The target is an intracellular sulfur oxidation DsrE/DsrF family protein from Hyphomicrobiales, possibly a single domain of it: MKRNLAACAMACIHLAITIPLSTPALAQDLNASGLHIDVPVKVRDSRVAFNMDHLAFNGDQSIGLTYMQLMLKNYRASGAKLEIIAVFHGAIGYLLLDDAAYNRARKTNRGNPYKDEILDLQKQGVRFEECGQTARNNGWVNADLIPGVLVNSGANLRLVQLQQDGFAEIHP

The starting design is a 69-residue minibinder: GLSPRLADRVDDLIEAIRQGDVAEEMLQVLKAAKSAEAVEAVARVLEREVGEDAARNFLRQAREFRRQQ

Here is the predicted structure of the unmutated complex.
Amino acid sequence: MKRNLAACAMACIHLAITIPLSTPALAQDLNASGLHIDVPVKVRDSRVAFNMDHLAFNGDQSIGLTYMQLMLKNYRASGAKLEIIAVFHGAIGYLLLDDAAYNRARKTNRGNPYKDEILDLQKQGVRFEECGQTARNNGWVNADLIPGVLVNSGANLRLVQLQQDGFAEIHP
Amino acid sequence: GLSPRLADRVDDLIEAIRQGDVAEEMLQVLKAAKSAEAVEAVARVLEREVGEDAARNFLRQAREFRRQQ
């Protein structure tokens, strides 16, 4: 008696999904230019604190704001999530002033020429914080700051807290 | 005249001139003043706020900076 039929098969369809790793288009462009990258950086979901404490410009561009723009672009291209908290204190603290307070602090009538870039970075999710001690030392109040700028109780302790919370730090 | 950002860098340069240490502020103004019109506008502000010698010195440095670019 033969009973061996049933074995067919069910061929299971073991669908092995191989997901190729793909190089971002920007990295391929660098390699095509004859430059070889020996230490590639894999971009992952990140939290980054910017320690903004001195007058760092390249021509009329803020180096720190430029770095934030570049990081947002790179993370969008990679698909990784990026959280930026920018902590302003010291000599650069005036950069977060709204137009009226900027004019008073800088003795000008032009408003804050960096305000629109800061507002655009806020729309991209960057959180800007003014050091409360810097504000106190200069006689600034919350209403003097660009809308959406937050005041922390002190930049140095805030930066320690952010590192303890897992933020990497960039100091431009 | 000046764009608002260039004007802000010029204000830093004016203060640096008054303090006697201008190398960094001058460089940033030279980098930011990208047209002949901007260079002339900076020179006019420097002449008004500091004096004719500061304006001439700026114009000389702007010529040299552009030649080296």
């Amino acid at each position: 008696m033969k009973r061996n039929l049933a074995a067919c098969a069910m061929a299971c369809i073991h669908l092995a999904i191989t997901i190729p790793l793909s190089t971002p288009a920007l990295a391929q462009d660098l390699n095509a230019s004859g430059l070889h990258i020996d230490v590639p950086v894999k971009v992952r979901d990140s939290r980054v604190a910017f320690n903004m404490d001195h007058l760092a410009f390249n021509g009329d561009q803020s180096i720190g704001l430029t770095y934030m723009q570049l990081m947002l672009k790179n993370y969008r291209a990679s698909g990784a999530k990026l959280e930026i908290i920018a902590v302003f204190h010291g000599a650069i603290g005036y950069l977060l002033l709204d137009d009226a307070a900027y004019n008073r602090a800088r003795k000008t009538n032009r408003g804050n020429p960096y305000k629109d870039e800061i507002l655009d970075l806020q729309k991209q999710g960057v959180r800007f914080e003014e050091c409360g001690q810097t504000a106190r030392n200069n006689g600034w109040v919350n209403a003097d700051l660009i809308p959406g700028v937050l005041v922390n109780s002190g930049a140095n302790l805030r930066l320690v807290q952010l590192q303890q919370d897992g933020f990497a730090e960039i100091h431009p | 005249g000046l764009s608002p950002r260039l004007a802000d860098r010029v204000d830093d340069l004016i203060e640096a001139i008054r303090q006697g240490d201008v190398a960094e502020e001058m460089l940033q103004v030279l980098k930011a003043a990208k047209s002949a019109e901007a260079v002339e506008a900076v020179a006019r502000v420097l002449e008004r706020e500091v004096g004719e010698d500061a304006a001439r010195n700026f114009l000389r440095q702007a010529r040299e900076f552009r030649r080296q670019q």

Every structure and binding effect here comes from computation, and none is measured.

The site on the target combines loop residues (L55, F57 to Q61, T108, R110 and P113) with helical ones (Y94, Y102, R106, Y114 and E117). On helix 1 of the starting binder, R5 and R9 lie against target D60, while D8, D11 and D12 face target R106 and R110. On helix 2, binder Q28, K31 and A32 meet the target loop from F57 to D60. Each mutant is made from the baseline, the best design so far, and compared with it. All mutations are in the binder.

## Mutant 1: positions 6 and 12

The predicted change in binding for L6->I with D12->N is a large decrease. In the baseline, L6 only grazes target D60, while D12 forms a salt bridge with target R106. The mutant cannot be placed reliably on the target. Asparagine keeps the size of aspartate but drops its charge, a plausible cause, although the two mutations are not separated. The starting design remains the baseline.

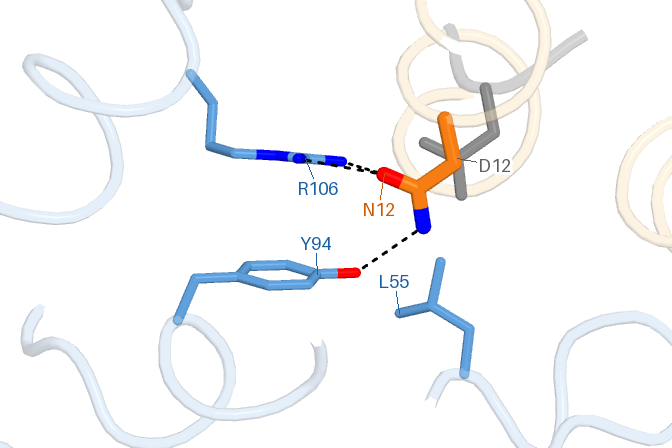
D12->N near target L55, Y94 and R106, with the old side chain in gray, the new one in orange and target residues in blue. Each close-up shows one of several predicted models, with close polar atoms joined by dashes; only those that persist from model to model count as bonds in the text.

## Mutant 2: position 11

Within the binder, D11->P increases predicted affinity for the target. The salt bridge from D11 to target R110 goes, and proline makes no steady contact. Binder D8 also loses its bridge to R110 but gains a backbone hydrogen bond with target R106, and binder R9 switches its hydrogen bond from target Y114 to Y94. Proline usually strains a helix, so a small resettling of helix 1 may be involved, but the contacts do not clearly explain the gain. D11->P enters the baseline.

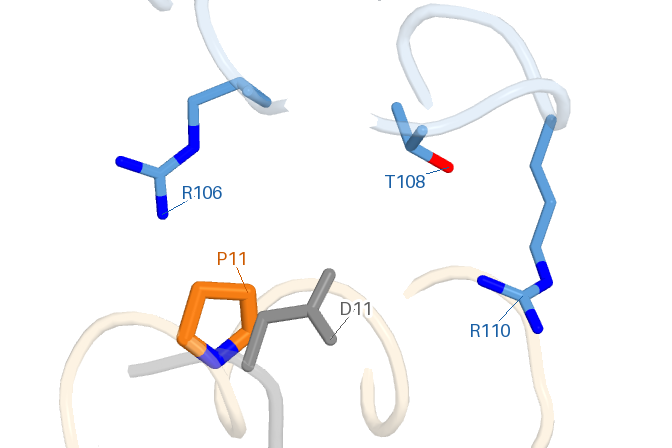
D11->P beside target R106, T108 and R110.

## Mutant 3: positions 6 and 9

If L6->F and R9->A are made, binding is predicted to be far poorer. Baseline R9 rests against target F57 and D60 and hydrogen-bonds to target Y94, whereas L6 is marginal. No dependable bound arrangement emerges for the mutant. Alanine lacks the reach and polar tip for R9's contacts, though a bulky ring at position 6 could also interfere. Neither mutation is kept.

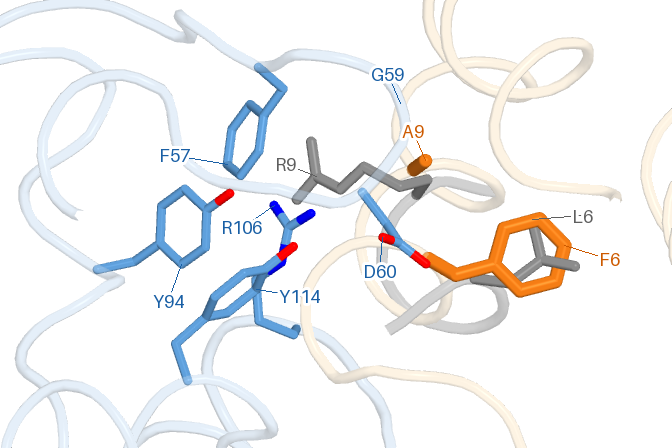
R9->A and L6->F overlaid on the baseline pose, with target F57, D60, Y94 and Y114.

## Mutant 4: positions 8 and 12

With D8->E and D12->W, the binder is expected to bind much less tightly. Both helix 1 aspartates pair with target R106 in the baseline, and D8 also fits against target Y102 and P113. The mutant's placement is uncertain. Both replacements are larger and tryptophan removes a charge, so crowding, a lost salt bridge or both may be responsible. The baseline stands.

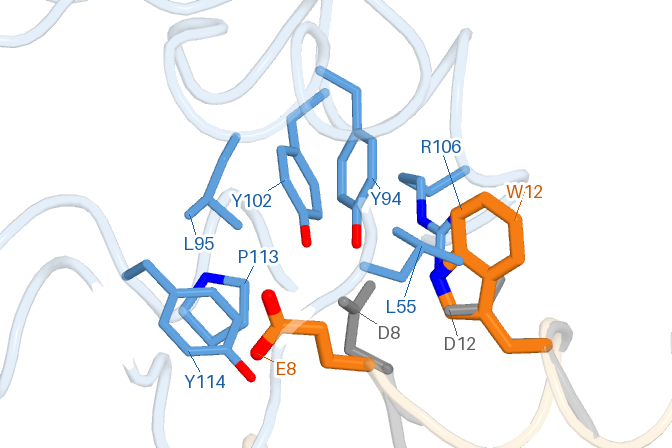
D8->E and D12->W overlaid on the baseline pose, with target L55, Y94, Y102, R106 and P113.

## Mutant 5: positions 5 and 8

For R5->L with D8->S, the computed effect on binding is a steep drop. Baseline R5, in helix 1, lies across target D60, P113 and Y114, hydrogen-bonds to the P113 backbone and forms a salt bridge with target E117. Leucine cannot supply those polar links, and serine cannot keep D8's salt bridge to target R106. The mutant gives no trustworthy complex, and this pair alone cannot show which loss matters. It is set aside.

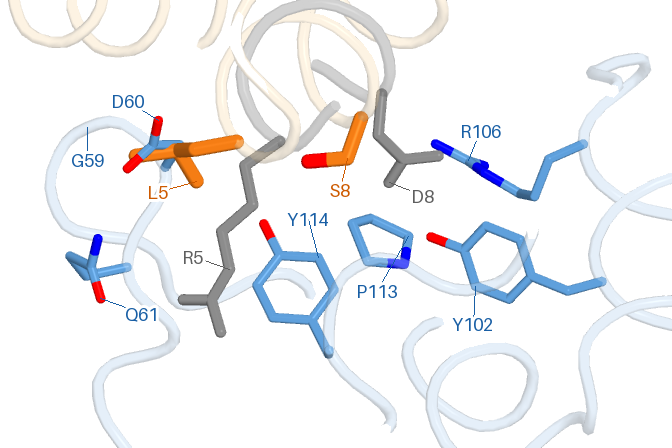
D8->S and R5->L overlaid on the baseline pose, with target D60, Y102, R106, P113 and Y114.

## Mutant 6: position 8

On its own, D8->S raises the binder's modelled affinity. Serine gives up the salt bridge but keeps the hydrogen bond to target Y102, the packing against target Y102 and P113, and the backbone hydrogen bond with target R106. Binder L2 gains a backbone hydrogen bond with target R110, binder D12 reaches target L55, and binder R9 trades its bond to target Y94 for one to the G59 backbone.

The smaller side chain may let helix 1 seat better. The result also points to R5->L as the likely problem in mutant 5. D8->S is carried forward.

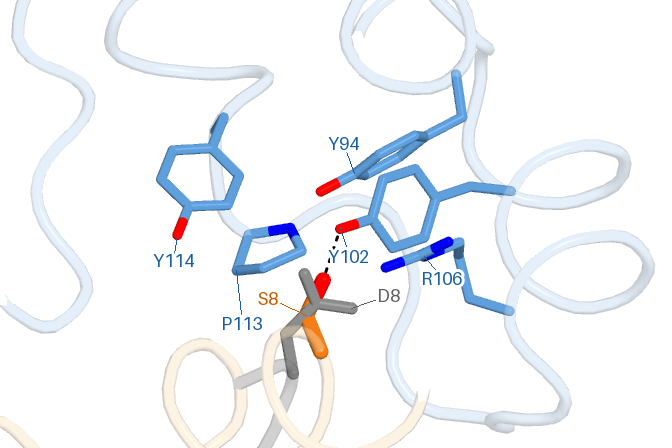
D8->S among target Y94, Y102, R106, P113 and Y114.

## Mutant 7: positions 7 and 22

If A7->Q and V22->D are made, binding is predicted to be better. A7, in helix 1, hardly reaches target R110, while the longer glutamine hydrogen-bonds to both T108 and R110 in that target loop. Position 22, in helix 2, has no steady target contact before or after. The new hydrogen bonds are the visible explanation, but an indirect contribution from D22 cannot be excluded. Both mutations join the baseline.

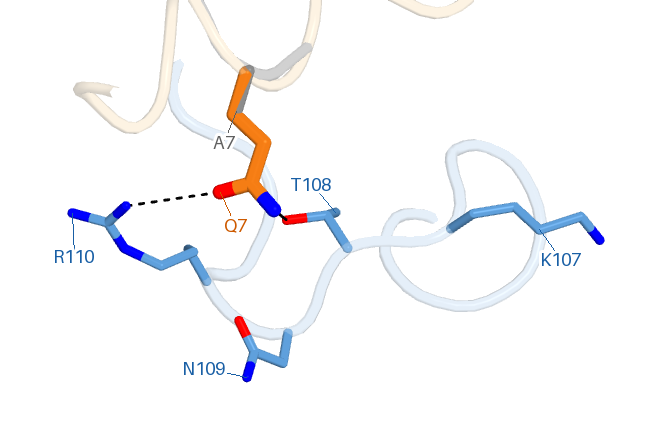
A7->Q beside target K107, T108, N109 and R110.

## Mutant 8: positions 5 and 9

With R5->K and R9->K, the binder is expected to bind far more weakly. The baseline arginines both touch target D60 and hydrogen-bond to the target backbone, R5 at P113 and R9 at G59. Lysine preserves the charge, yet the mutant finds no reliable position. This suggests that at least one site needs arginine's flat, multi-donor guanidinium group. Both arginines stay.

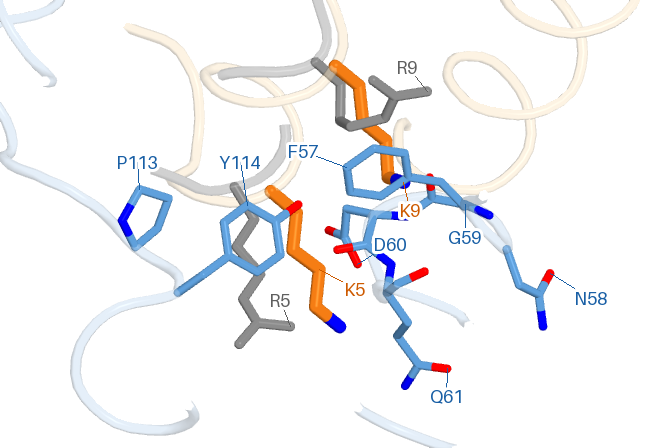
R5->K and R9->K overlaid on the baseline pose, with target F57, G59, D60, P113 and Y114.

## Mutant 9: positions 7 and 25

The predicted result of Q7->Y with E25->Y is a large loss of binding. Y7 lies against target T108 and R110 without glutamine's hydrogen bonds. Y25, in helix 2, leans on target L55, which E25 only brushed. Elsewhere, binder P4 loses contact with target R110, binder D12 its hydrogen bond to target Y94, and binder Q28 its packing against target F57. The rings may add local packing at the expense of the wider fit. Neither is retained.

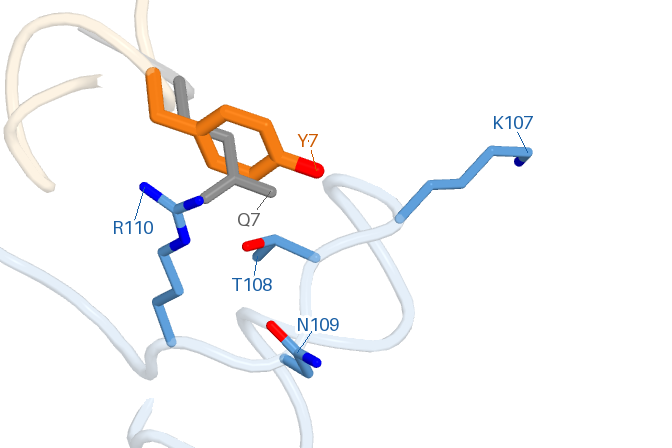
Q7->Y beside target K107, T108, N109 and R110.

## Mutant 10: positions 11 and 25

Together, P11->L and E25->Q increase the binder's computed affinity. P11 touches target R106 in the current baseline and leucine keeps that contact, while Q25 settles against target L55. Binder S8 gains a hydrogen bond to target R106, and binder R9 gains contact with target G59 and a hydrogen bond to target Y94. In exchange, binder Q7 loses its bond to target R110, and S8 its packing against target Y102 and P113.

Leucine suits a helix better than proline, and a neutral amide may sit more easily beside L55 than a carboxylate. Either could explain the gain, and both are carried forward.

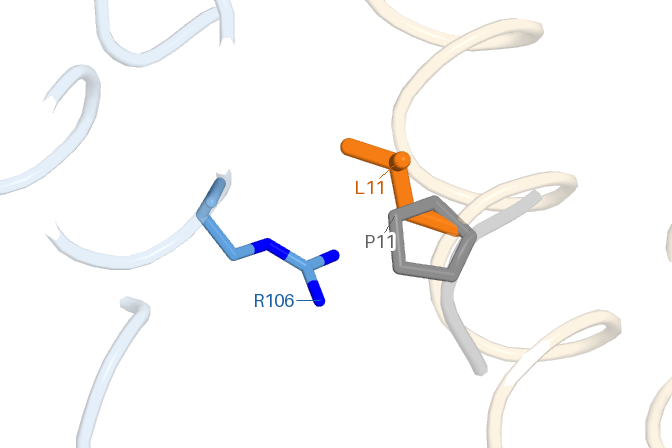
P11->L next to target R106.

## Mutant 11: positions 2 and 12

If L2->I and D12->E are made, binding is expected to be much poorer. L2, in the loop before helix 1, has a backbone hydrogen bond with target R110. D12 now nestles against target L55 and Y94, hydrogen-bonds to Y94 and pairs with target R106. The mutant has no well-defined binding mode. A backbone bond should depend little on the side chain, so D12->E is the likelier cause, though this pair does not isolate it. The baseline is unchanged.

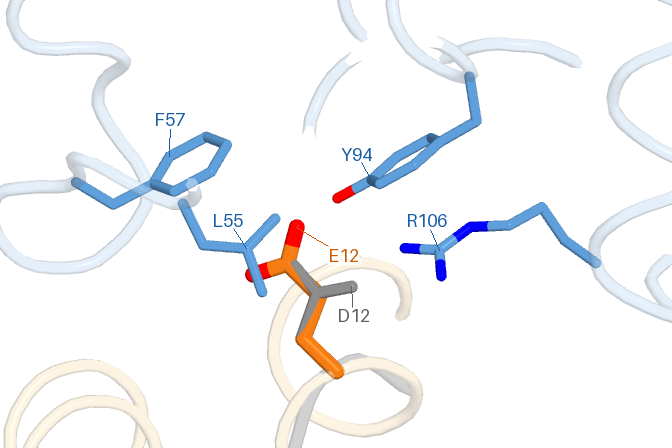
D12->E overlaid on the baseline pose, with target L55, F57, Y94 and R106.

## Mutant 12: position 12

With D12->E alone, the binder is expected to bind much less tightly. Again no reliable complex forms in the prediction, so this mutation is enough without L2->I. The charge is the same, which suggests that the extra methylene pushes the carboxylate out of place between target Y94 and R106. D12 stays.

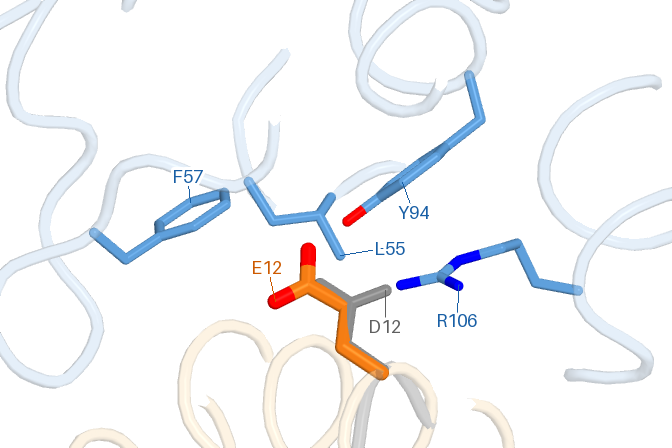
The single mutation D12->E overlaid on the baseline pose, near target L55, F57, Y94 and R106.

## Mutant 13: positions 9 and 32

For R9->N with A32->N, the modelled change in binding is a large decrease. Baseline R9 spans target F57, G59 and D60 and hydrogen-bonds to target Y94 and Y114, whereas N9 only bonds to the G59 backbone. N32, in helix 2, keeps alanine's contacts with target G59 and D60. Nearby, packing against G59 passes from binder Q28 to binder K31, and Q28 gains a hydrogen bond to the target F57 backbone. Losing arginine's reach probably hurts, and crowding at position 32 may add to it. Both mutations are dropped.

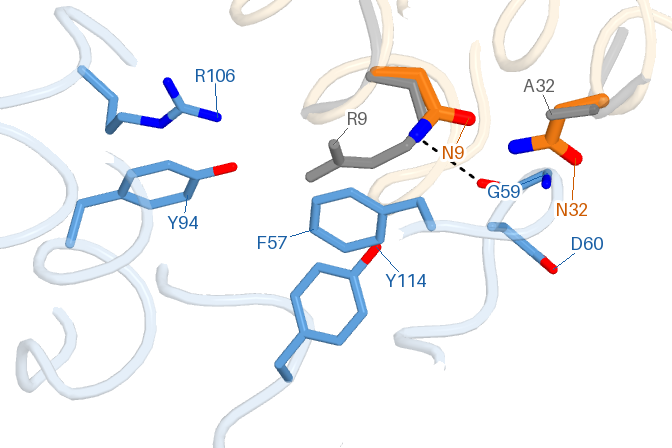
R9->N and A32->N with target F57, G59, D60, Y94 and Y114.

## Mutant 14: position 12

The D12->I mutation sharply lowers predicted affinity. The mutant cannot be positioned with confidence. Isoleucine could in principle pack against target L55, but it can neither hydrogen-bond to target Y94 nor pair with target R106. Taken with the other replacements here, this suggests that the position needs both a short side chain and a negative charge. The baseline keeps D12.

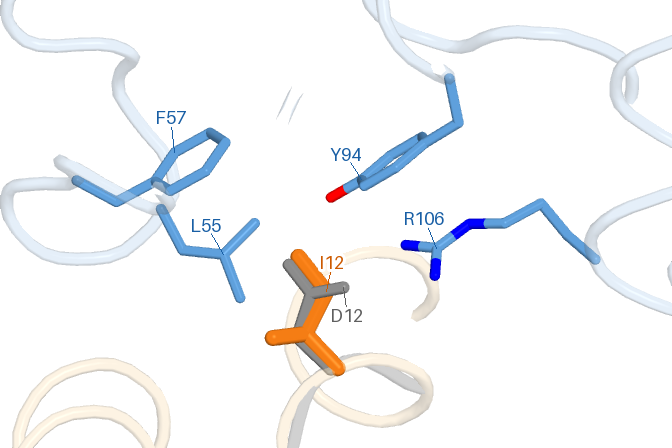
D12->I overlaid on the baseline pose, with target L55, F57, Y94 and R106.

## Mutant 15: positions 9 and 31

If R9->L and K31->L are made, binding is predicted to be poorer. L9 preserves the packing against target F57, G59 and D60 but loses the hydrogen bonds to target Y94 and Y114. L31 exchanges lysine's hydrogen bond to target N58 for contact with G59, and binder Q28 gains a bond to the target F57 backbone. Retained packing may explain why the loss is milder than in the other position 9 mutants, although each carries a different second mutation. Neither leucine is adopted.

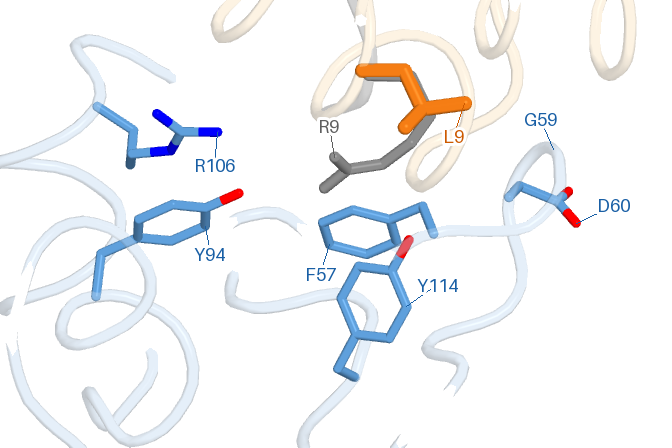
R9->L among target F57, G59, D60, Y94, R106 and Y114.

## The resulting design

The best design is mutant 10, which differs from the start by A7->Q, D8->S, D11->L, V22->D and E25->Q. It is predicted to bind far better than the starting design, and its modelled interface is confident.

Its sequence is: GLSPRLQSRVLDLIEAIRQGDDAEQMLQVLKAAKSAEAVEAVARVLEREVGEDAARNFLRQAREFRRQQ

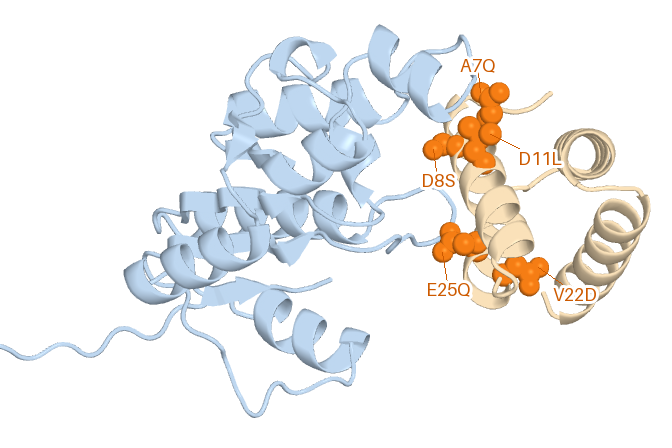
The whole final complex, with the target in pale blue, the binder in pale orange and side chains that differ from the start as orange spheres.

## What the target wants

The predictions favor an interface built on binder R5, R9 and D12 in helix 1. Arginine at 5 links target D60, P113, Y114 and E117. Arginine at 9 covers the target's F57 to D60 loop and bonds to its Y94 and Y114, despite the like charge of target R106 nearby. Aspartate at 12 joins target Y94 and R106. The evidence is firmest for D12, since the arginines are only mutated alongside another position.

Around this core, the predictions favor a small polar serine at 8. With less certainty about individual credit, they also favor a hydrogen-bonding glutamine at 7, leucine at 11 against target R106, and neutral glutamine at 25 against target L55. Binder Q28, K31 and A32 hold helix 2 on the target loop around G59.

The predictions argue against lengthening or neutralizing D12, replacing the arginines with lysines or shorter neutral residues, and placing tyrosines at 7 and 25 together. They do not favor keeping every salt bridge: those at binder positions 8 and 11 are given up with a gain in predicted binding.